Edits to a minibinder against a RES domain-containing protein

The target was a RES domain-containing protein from Verrucomicrobiota.

Target sequence: MADVVGWRIVKAKHAGGAFSGEGARIFAGRWNSAGVSMVYCSENLALAALEILVHCQPVAMGDRWRAFRVTWNEALMSAIDSKSLPRGWNAQPPGPASQRIGDEWVETRRSAVLAVSSVIIPLERTFLLNPKHRDFIKIKHRAAGEFALDQRLGR

Starting binder sequence: MKIEIDKSLFGGNSDQWRQIDWAMEQLRKAKSKEEAFEVAEYIAKTFNNDVFYEYLKKKIIELYA

Predicted starting complex, target first:
């Protein structure tokens, strides 16, 4: 079984809570309702940076970010086929079509990781991590560096 | 009370801590515990988010403890 690599970027001052799922619990995300803990990772680091750009501009340009490289055994992961996604999963702002999927996945603890389509680049994946799953501790992560976004990205 | 809501803080999977940090800054500008609760309620209604409201109320209690 191969290891899978994902990436998570958080504001550097919040790096200590990067894998708590508390940010998503307080605020809903695309794949979770408020009250549901979840950790969002991207298939690659550039996609994780695009997440920042589409939702945090222009303030993001002045901030320091911390990247984490996240790895898990493929056996810990399930996936939703992009062709199976309900109408409205890609709504902006996010709505119940995608949120119900994530909420149910967390509640049933079907897997520690769920792969879904990225709304930003649908040919790539977002990885959802369930902090309440018994295998969450098997997901490894390490800091991969701090950075500031190139100011040309805020033009 | 003057609260500037940055609509760019809404939506997506971005660092949700930015929204929390912004809200805490608004609470720190409040001039009384009563005003802080009013600010928290206004913010939570704007986000339509009861979990956020409970979080902010807890933080106000800590702030004025």
């Amino acid at each position: 079984m191969a290891d899978v690599v994902g990436w998570r970027i958080v504001k550097a001052k919040h790096a200590g809570g990067a894998f708590s799922g508390e940010g998503a619990r307080i605020f809903a995300g695309r794949w979770n309702s408020a009250g549901v803990s979840m950790v969002y990772c991207s298939e690659n680091l550039a996609l994780a940076a695009l997440e920042i750009l589409v939702h945090c501009q222009p303030v993001a340009m002045g901030d320091r970010w911390r990247a984490f490289r996240v790895t898990w055994n493929e056996a810990l992961m399930s996936a939703i086929d992009s062709k199976s996604l309900p109408r409205g999963w890609n709504a902006q702002p996010p709505g119940p079509a995608s949120q119900r999927i994530g909420d149910e996945w967390v509640e049933t603890r079907r897997s520690a990781v769920l792969a879904v389509s990225s709304v930003i680049i649908p040919l790539e994946r977002t990885f959802l991590l369930n902090p309440k799953h018994r295998d969450f501790i098997k997901i490894k992560h390490r800091a991969a560096g701090e950075f500031a976004l190139d100011q040309r990205l805020g033009r | 009370m003057k609260i500037e809501i940055d609509k760019s803080l809404f939506g997506g999977n971005s660092d949700q801590w930015r929204q929390i940090d912004w809200a805490m800054e608004q609470l720190r500008k409040a001039k009384s515990k009563e005003e802080a609760f009013e600010v928290a309620e206004y913010i939570a209604k704007t986000f339509n988010n009861d979990v956020f409201y409970e979080y902010l109320k807890k933080k106000i209690i800590e702030l004025y403890a």

Nothing was tested at the bench, and all structures and effects on binding were computed predictions.

The first mutant carried D15T, in a binder loop where Asp15 had hydrogen-bonded to the backbone of target Lys11 and rested against target Trp65. It underperformed the starting design in silico by a wide margin. No reliable pose emerged. Threonine is uncharged and has less reach than aspartate, so in this version of the loop it may have been unable to keep the hydrogen bond. The starting design remained the template, the best design so far and the basis for the next mutant.

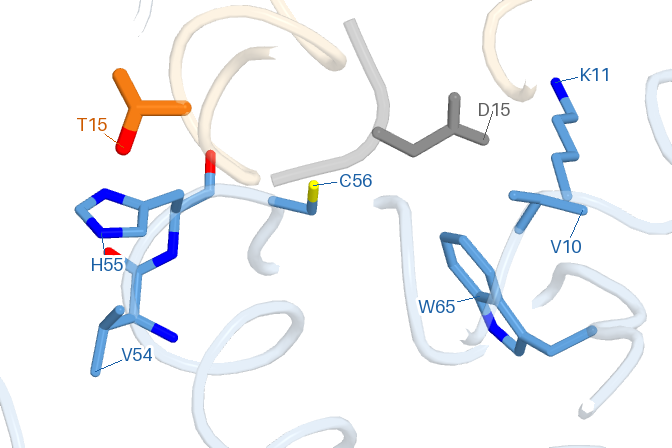
D15T overlaid on the template's pose near target Lys11, His55 and Trp65, with the old side chain gray, the new one orange and target residues blue. These views use one predicted model apiece and draw its polar contacts as dashes; the discussion ignores those that don't recur across predictions.

W17Q/R18Q/F52K changed three helical positions. Binder Trp17 had contacted target His14 and Glu22, Arg18 had met target Cys56 and Val59, and Phe52 had covered target Ile26 and Phe27. The combination was predicted to destabilize the complex severely, and the binder could not be placed with confidence. Loss of aromatic surface was a plausible cause, although no edit could be singled out.

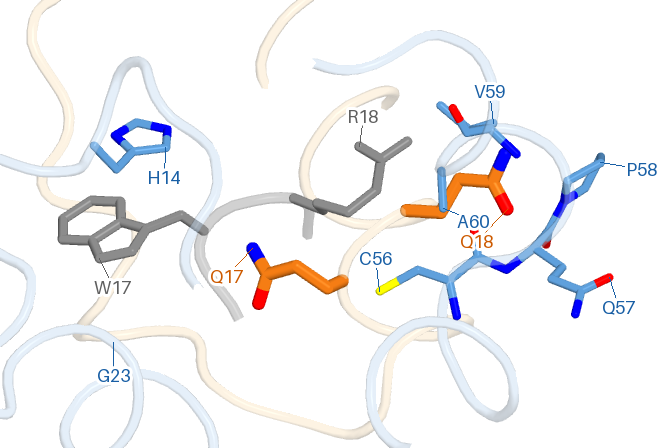
R18Q and W17Q overlaid on the template's pose, with target His14, Gly23, Cys56 and Val59.

W17E altered only the tryptophan in the binder's first helix, the neighbor of target His14 and Glu22. This mutant came out behind in the prediction and had no dependable pose. Glutamate lacks the broad indole ring, and its charge may also have been unwelcome beside target Glu22.

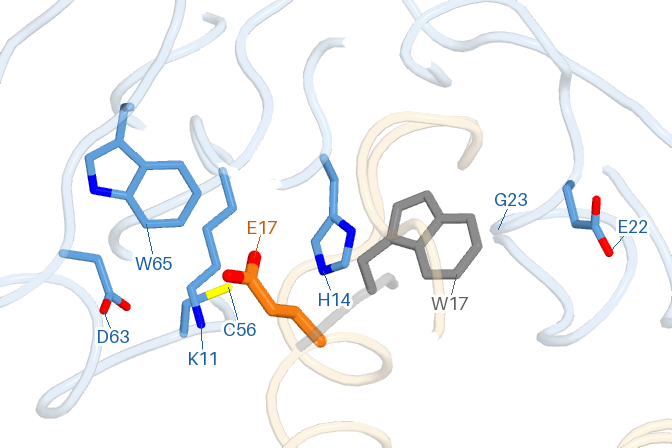
W17E superimposed on the template's pose beside target His14, Glu22 and Gly23.

Q16E/D21F fell in the same helix. Binder Gln16 had lain against target Gly23 and Ala24, while Asp21 had formed salt bridges with target Lys11 and Lys13 and a hydrogen bond with target His14. The pair underperformed in silico, leaving the binding mode uncertain. Phenylalanine cannot form those salt bridges, which offered one explanation, but the new charge at position 16 could also have contributed.

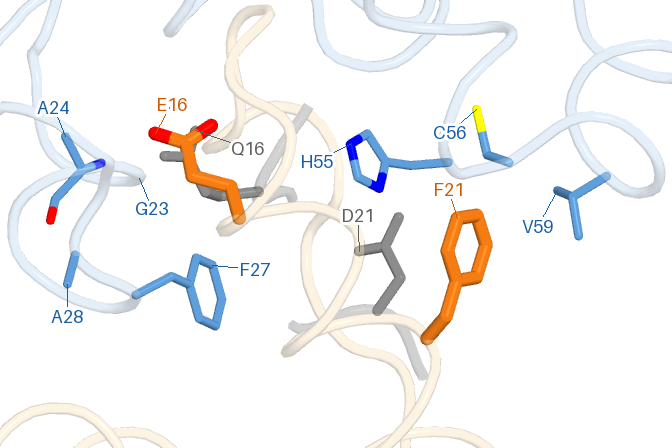
Q16E/D21F with target Gly23, Ala24, Phe27 and His55.

In the binder's third helix, V51F replaced a valine that had touched target Arg25 and Ala34. The edit was predicted to destabilize the complex. There was no trustworthy pose to inspect, but a phenyl ring may have been too large for the space that valine occupied.

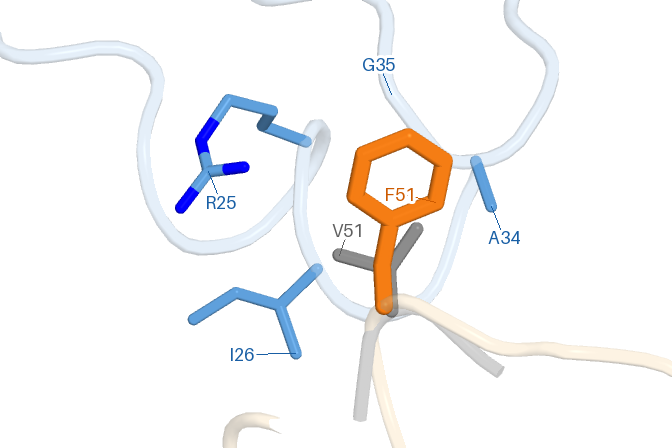
V51F with target Arg25, Ile26, Ala34 and Gly35.

N49I changed the loop just before that helix, where binder Asn49 had hydrogen-bonded to the backbone of target Ile26. The prediction put this mutant far behind the template, and its placement was unresolved. Isoleucine has no side-chain hydrogen-bonding group, so a polar anchor was probably lost.

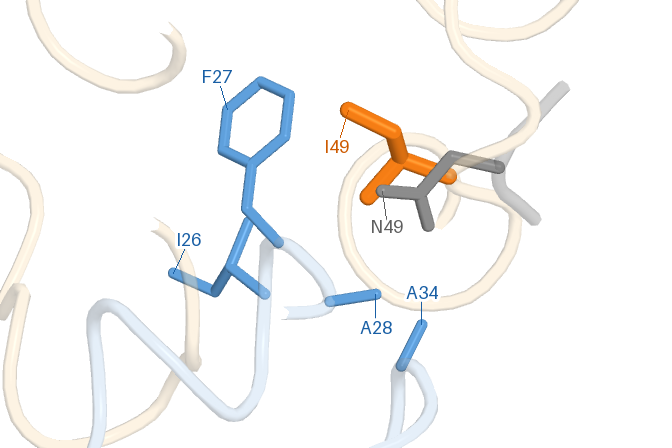
N49I overlaid on the template's pose near target Ile26, Phe27 and Ala28.

N13G removed the side chain of binder Asn13, a loop residue that had hydrogen-bonded to the backbone of target Arg30 and leaned on target Tyr40. The mutant greatly outperformed the starting design in silico and became the template. Gly13 only grazed target His55, and binder Arg18 gained a contact with that same histidine. These contacts hardly explained so large an effect. Glycine tolerates unusual backbone angles, and may have let the loop settle with less strain.

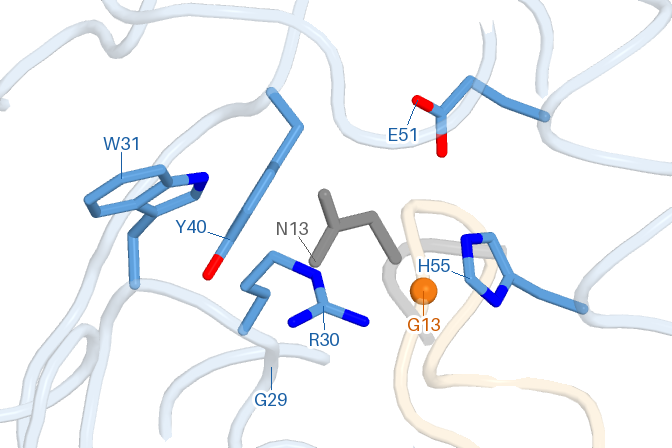
N13G with target Arg30, Tyr40, Glu51 and His55.

Q19S shortened a residue in the binder's first helix that had rested on target Phe27. It came out about level in the prediction and was not kept. Ser19 still reached the ring, and the backbone of binder Gly11 gained a hydrogen bond to target Gln92. The length of glutamine appeared dispensable here.

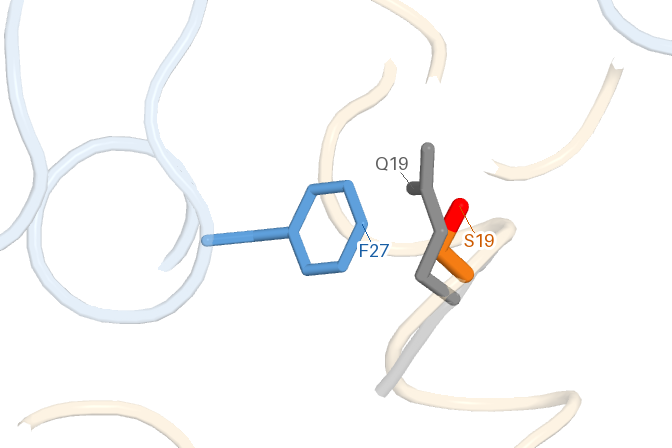
Q19S beside target Phe27.

The next mutant was S14K/R18S/I20N. In the template, binder Ser14 had touched target Tyr40, Arg18 had lain along target His55 and Cys56, and Ile20 had met target Gly23 and Ile26. A large destabilization of the complex was predicted. Lys14 and Ser18 merely brushed target His55 and Lys11, respectively, and Asn20 sat against target Phe27. Binder Gln16 gained a hydrogen bond to the backbone of target Ala28, but target Phe27 lost its contact with binder Phe47 and its backbone hydrogen bond with binder Asn49. A polar residue facing the hydrophobic patch may have been costly, though the edits could not be separated.

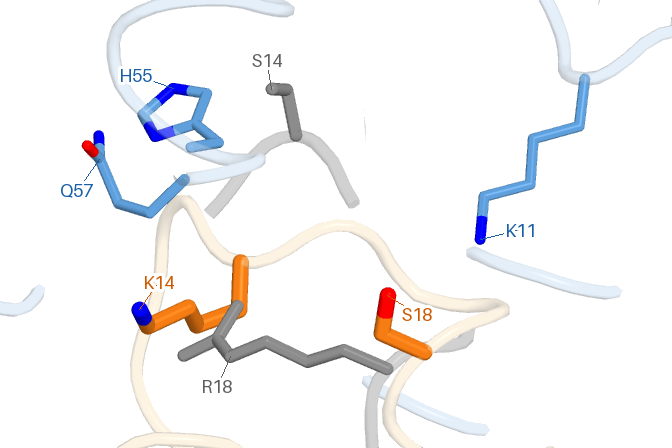
S14K and R18S near target Lys11, His55 and Gln57, with the old binder overlaid on the new pose.

D6S/G12Q/N49A involved only loop residues. Binder Asp6 had skimmed target Gln57, the Gly12 backbone had hydrogen-bonded to target His55, and Asn49 had bonded to the backbone of target Ile26 and Phe27. In silico, the mutant underperformed heavily. Neither Ser6 nor Ala49 held a steady contact. Gln12 made a backbone-to-backbone hydrogen bond with target Arg30, and binder Phe10 and Ser14 picked up target Pro93 and Glu51, respectively. Loss of the Asn49 amide was a likely contributor, in line with N49I.

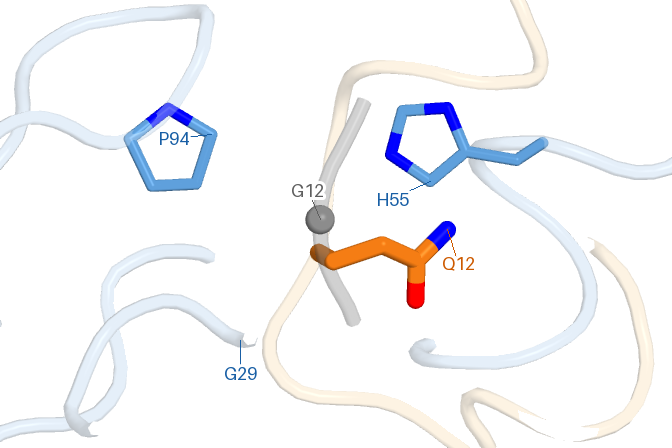
G12Q with target Gly29, His55 and Pro94.

Q16Y/W17Y placed tyrosines where binder Gln16 had touched target Gly23, Ala24 and Ala28, and Trp17 had touched target His14, Glu22 and Gly23. The mutant came out behind in the prediction. Its pose shifted, with Tyr16 lying among target Glu51, Ile52, His55, Cys56 and Trp65. Tyr17 stayed by target His14 and Gly23 and hydrogen-bonded to the latter's backbone. The hydrogen bonds from binder Gly12 to target His55 and from binder Asn49 to target Phe27 disappeared. A ring at position 16 may have fitted poorly in the glutamine's site and displaced the binder.

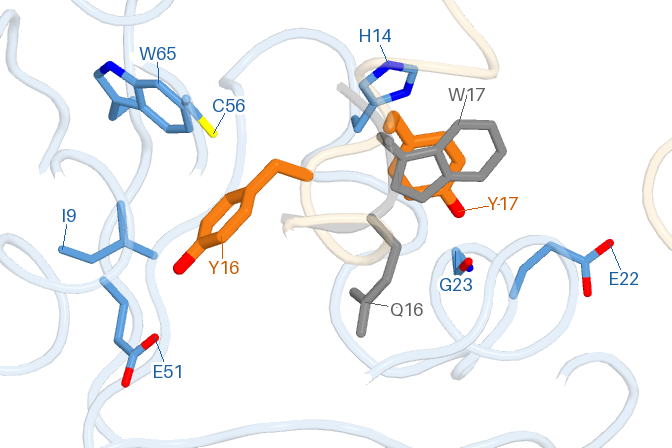
Q16Y/W17Y with target His14, Gly23, Glu51 and Trp65.

S8R/R18L exchanged binder Ser8, a loop residue hydrogen-bonded to target Gln57, and Arg18, which had contacted target His55 and Cys56. Together the edits were predicted to stabilize the complex, and both joined N13G in the template. Arg8 lay against target His55 and Pro58, bonding to the histidine through its own backbone, while Leu18 nestled against target His55 and Trp65. Binder Asp6 and Leu9 gained contacts with target Gln57, and the Phe10 backbone bonded to target Gln92. Leucine plausibly suited its aromatic neighbors, but the added loop contacts could equally have been responsible.

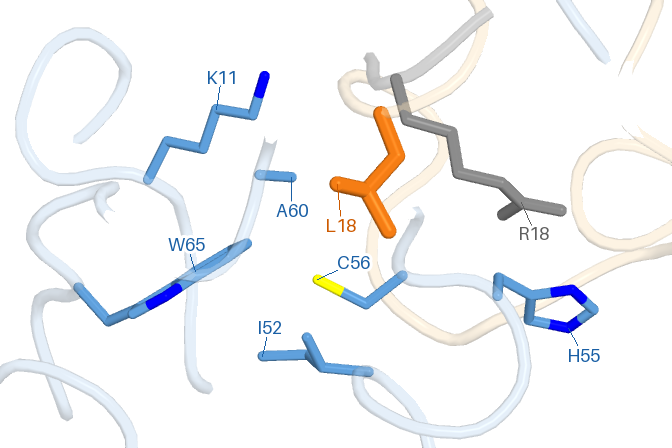
R18L with target Lys11, Ile52, His55 and Trp65.

W17E/Y55H changed binder Trp17, which by then spanned target His14, Glu22, Gly23 and Ile26, and Tyr55, which touched target Ile26 from the third helix. This mutant underperformed the new template in silico. Binder His55 kept the contact with target Ile26, whereas Glu17 retained only target His14. As with W17E alone, the result suggested that the breadth of the indole mattered.

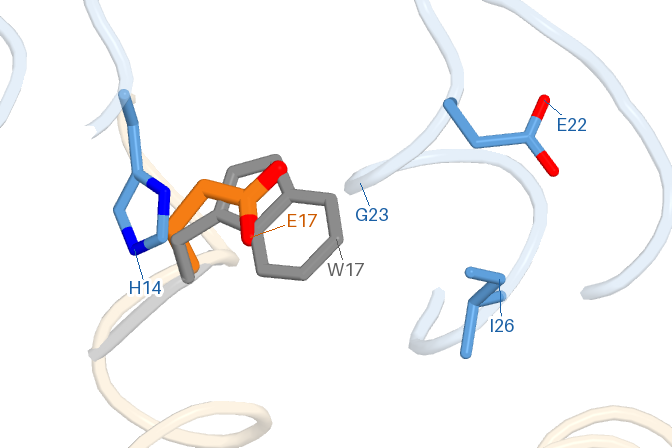
W17E with target His14, Glu22, Gly23 and Ile26.

S14G/Q19S/F52L trimmed three side chains. Binder Ser14 had touched target Glu51 and bonded through its backbone to target Arg8, Gln19 had met target Phe27, and Phe52 had covered target Ile26 and Phe27. Predicted stability was essentially unchanged, and the template stood. The Gly14 backbone bonded to target Glu51, and Ser19 and Leu52 both contacted target Phe27. Binder Phe10 and Asp15 gained contacts with target Pro93 and Val10, while backbone hydrogen bonds from binder Phe10 to target Gln92 and from binder Gly13 to target His55 were lost. Gains and losses may have cancelled, with leucine preserving enough hydrophobic surface at position 52.

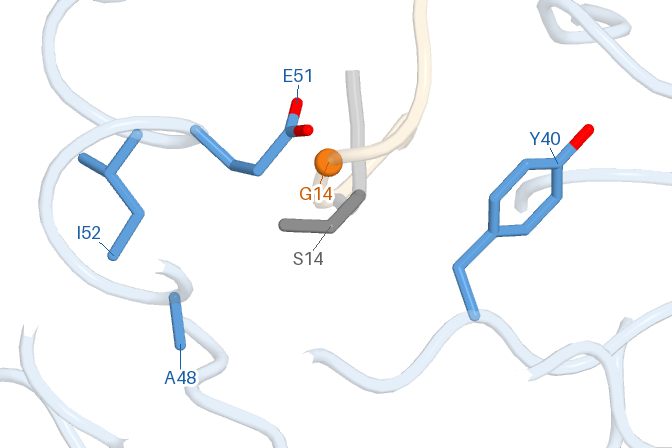
S14G with target Tyr40, Ala48, Glu51 and Ile52.

R8V replaced the binder arginine that had lain against target His55 and Pro58 and made a backbone hydrogen bond to the histidine. The edit was predicted to destabilize the complex. Val8 made only glancing contact with target Gln57. Binder Asp6 and Leu9 lost their contacts with that glutamine, and Phe10 lost its bond to target Gln92, although binder Asp15 and Leu18 gained target Val10 and Lys11. The short, branched valine seemed less able than arginine to hold the surrounding loop against the target.

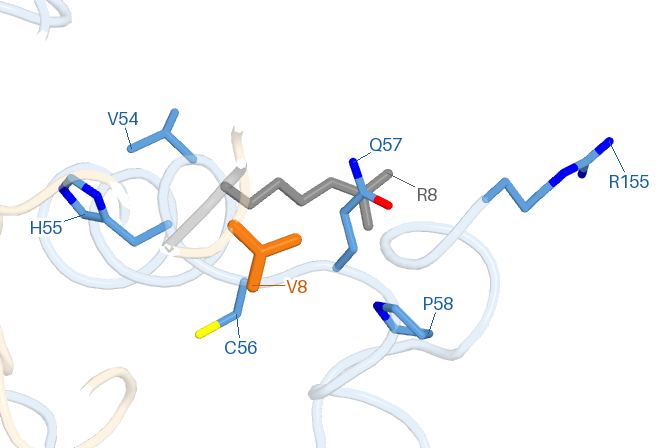
R8V with target His55, Gln57 and Pro58.

Q16W/I20K/Y55V altered residues clustered around one target helix. Binder Gln16 had contacted target Gly23, Ala24 and Phe27 and bonded to the backbone of target Ala28. Binder Ile20 had covered target Gly23, Ile26 and Phe27, and Tyr55 had touched target Ile26. The mutant came out far behind in the prediction, with no credible pose. Crowding at position 16, a charge against the hydrophobic patch and reduced reach at position 55 were all possible causes.

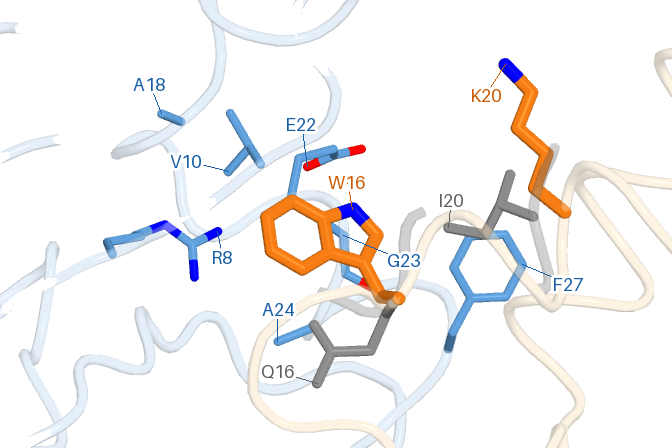
Q16W and I20K with target Glu22, Gly23, Ala24 and Phe27.

In L9K/D15T/Q19S, the replaced binder residues were Leu9, which had touched target Gln57, Asp15, which had bonded to the backbone of target Lys11, and Gln19, which had rested on target Phe27. The mutant outperformed the template in silico and replaced it. Lys9 lay against target Cys56 and formed a backbone-to-backbone hydrogen bond with it. Thr15 contacted target Glu51 and His55, and Ser19 kept target Phe27 while hydrogen-bonding to target His55. Binder Lys7 reached target Pro93, Arg8 moved from target His55 to Gln92, and Asp6 left target Gln57. D15T alone had been strongly unfavorable in the starting design and Q19S alone had been neutral, so their effects probably depended on the reshaped loop around them. No single edit could be credited.

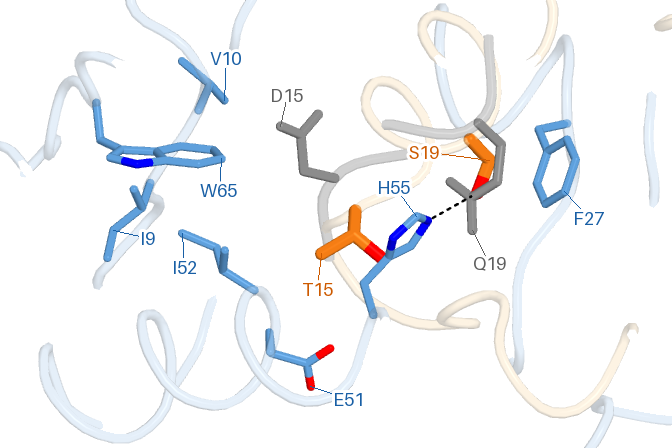
D15T and Q19S with target Phe27, Glu51, His55 and Trp65.

This mutant was the best design overall. It carried S8R/L9K/N13G/D15T/R18L/Q19S, had a confidently modelled interface, and came out far ahead of the starting design in the prediction.

Final binder sequence: MKIEIDKRKFGGGSTQWLSIDWAMEQLRKAKSKEEAFEVAEYIAKTFNNDVFYEYLKKKIIELYA

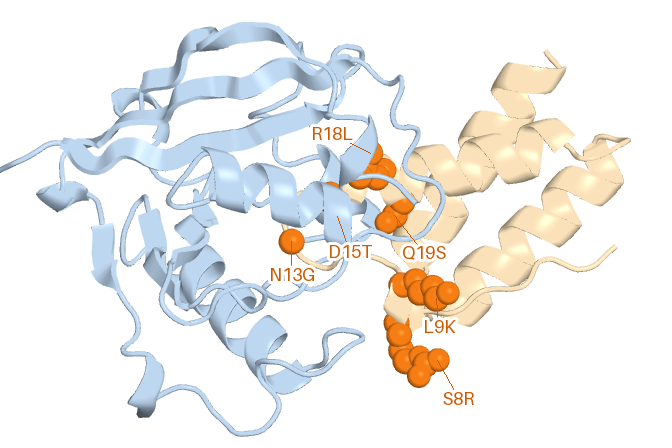
The final complex, with the target pale blue, the binder pale orange and the side chains that differ from the start as orange spheres.

Overall, the predictions favored a binder that covered target Ile26 and Phe27 with hydrophobic side chains, here Ile20, Phe47, Phe52 and Tyr55, with leucine tolerated at position 52 in one combination. Single edits supported a broad tryptophan at binder position 17, a compact valine at 51 and an asparagine at 49 to hydrogen-bond with the target backbone. Combined edits gave less direct support to binder Gln16 beside target Ala24 and Ala28, Asp21 opposite target Lys11 and Lys13, and Leu18 against target His55 and Trp65.

In the binder's first loop, the predictions favored glycine at position 13 and arginine over valine at 8, with the loop backbone hydrogen-bonding to target Arg30, Cys56 and Gln92. Binder Lys9, Thr15 and Ser19 were favored only as a set. The changes to avoid, on this computed evidence, were an acidic residue at 17, a large ring at 51 and loss of the amide at 49, and probably also bulky aromatics at 16 and polar or charged side chains at 20 and 52.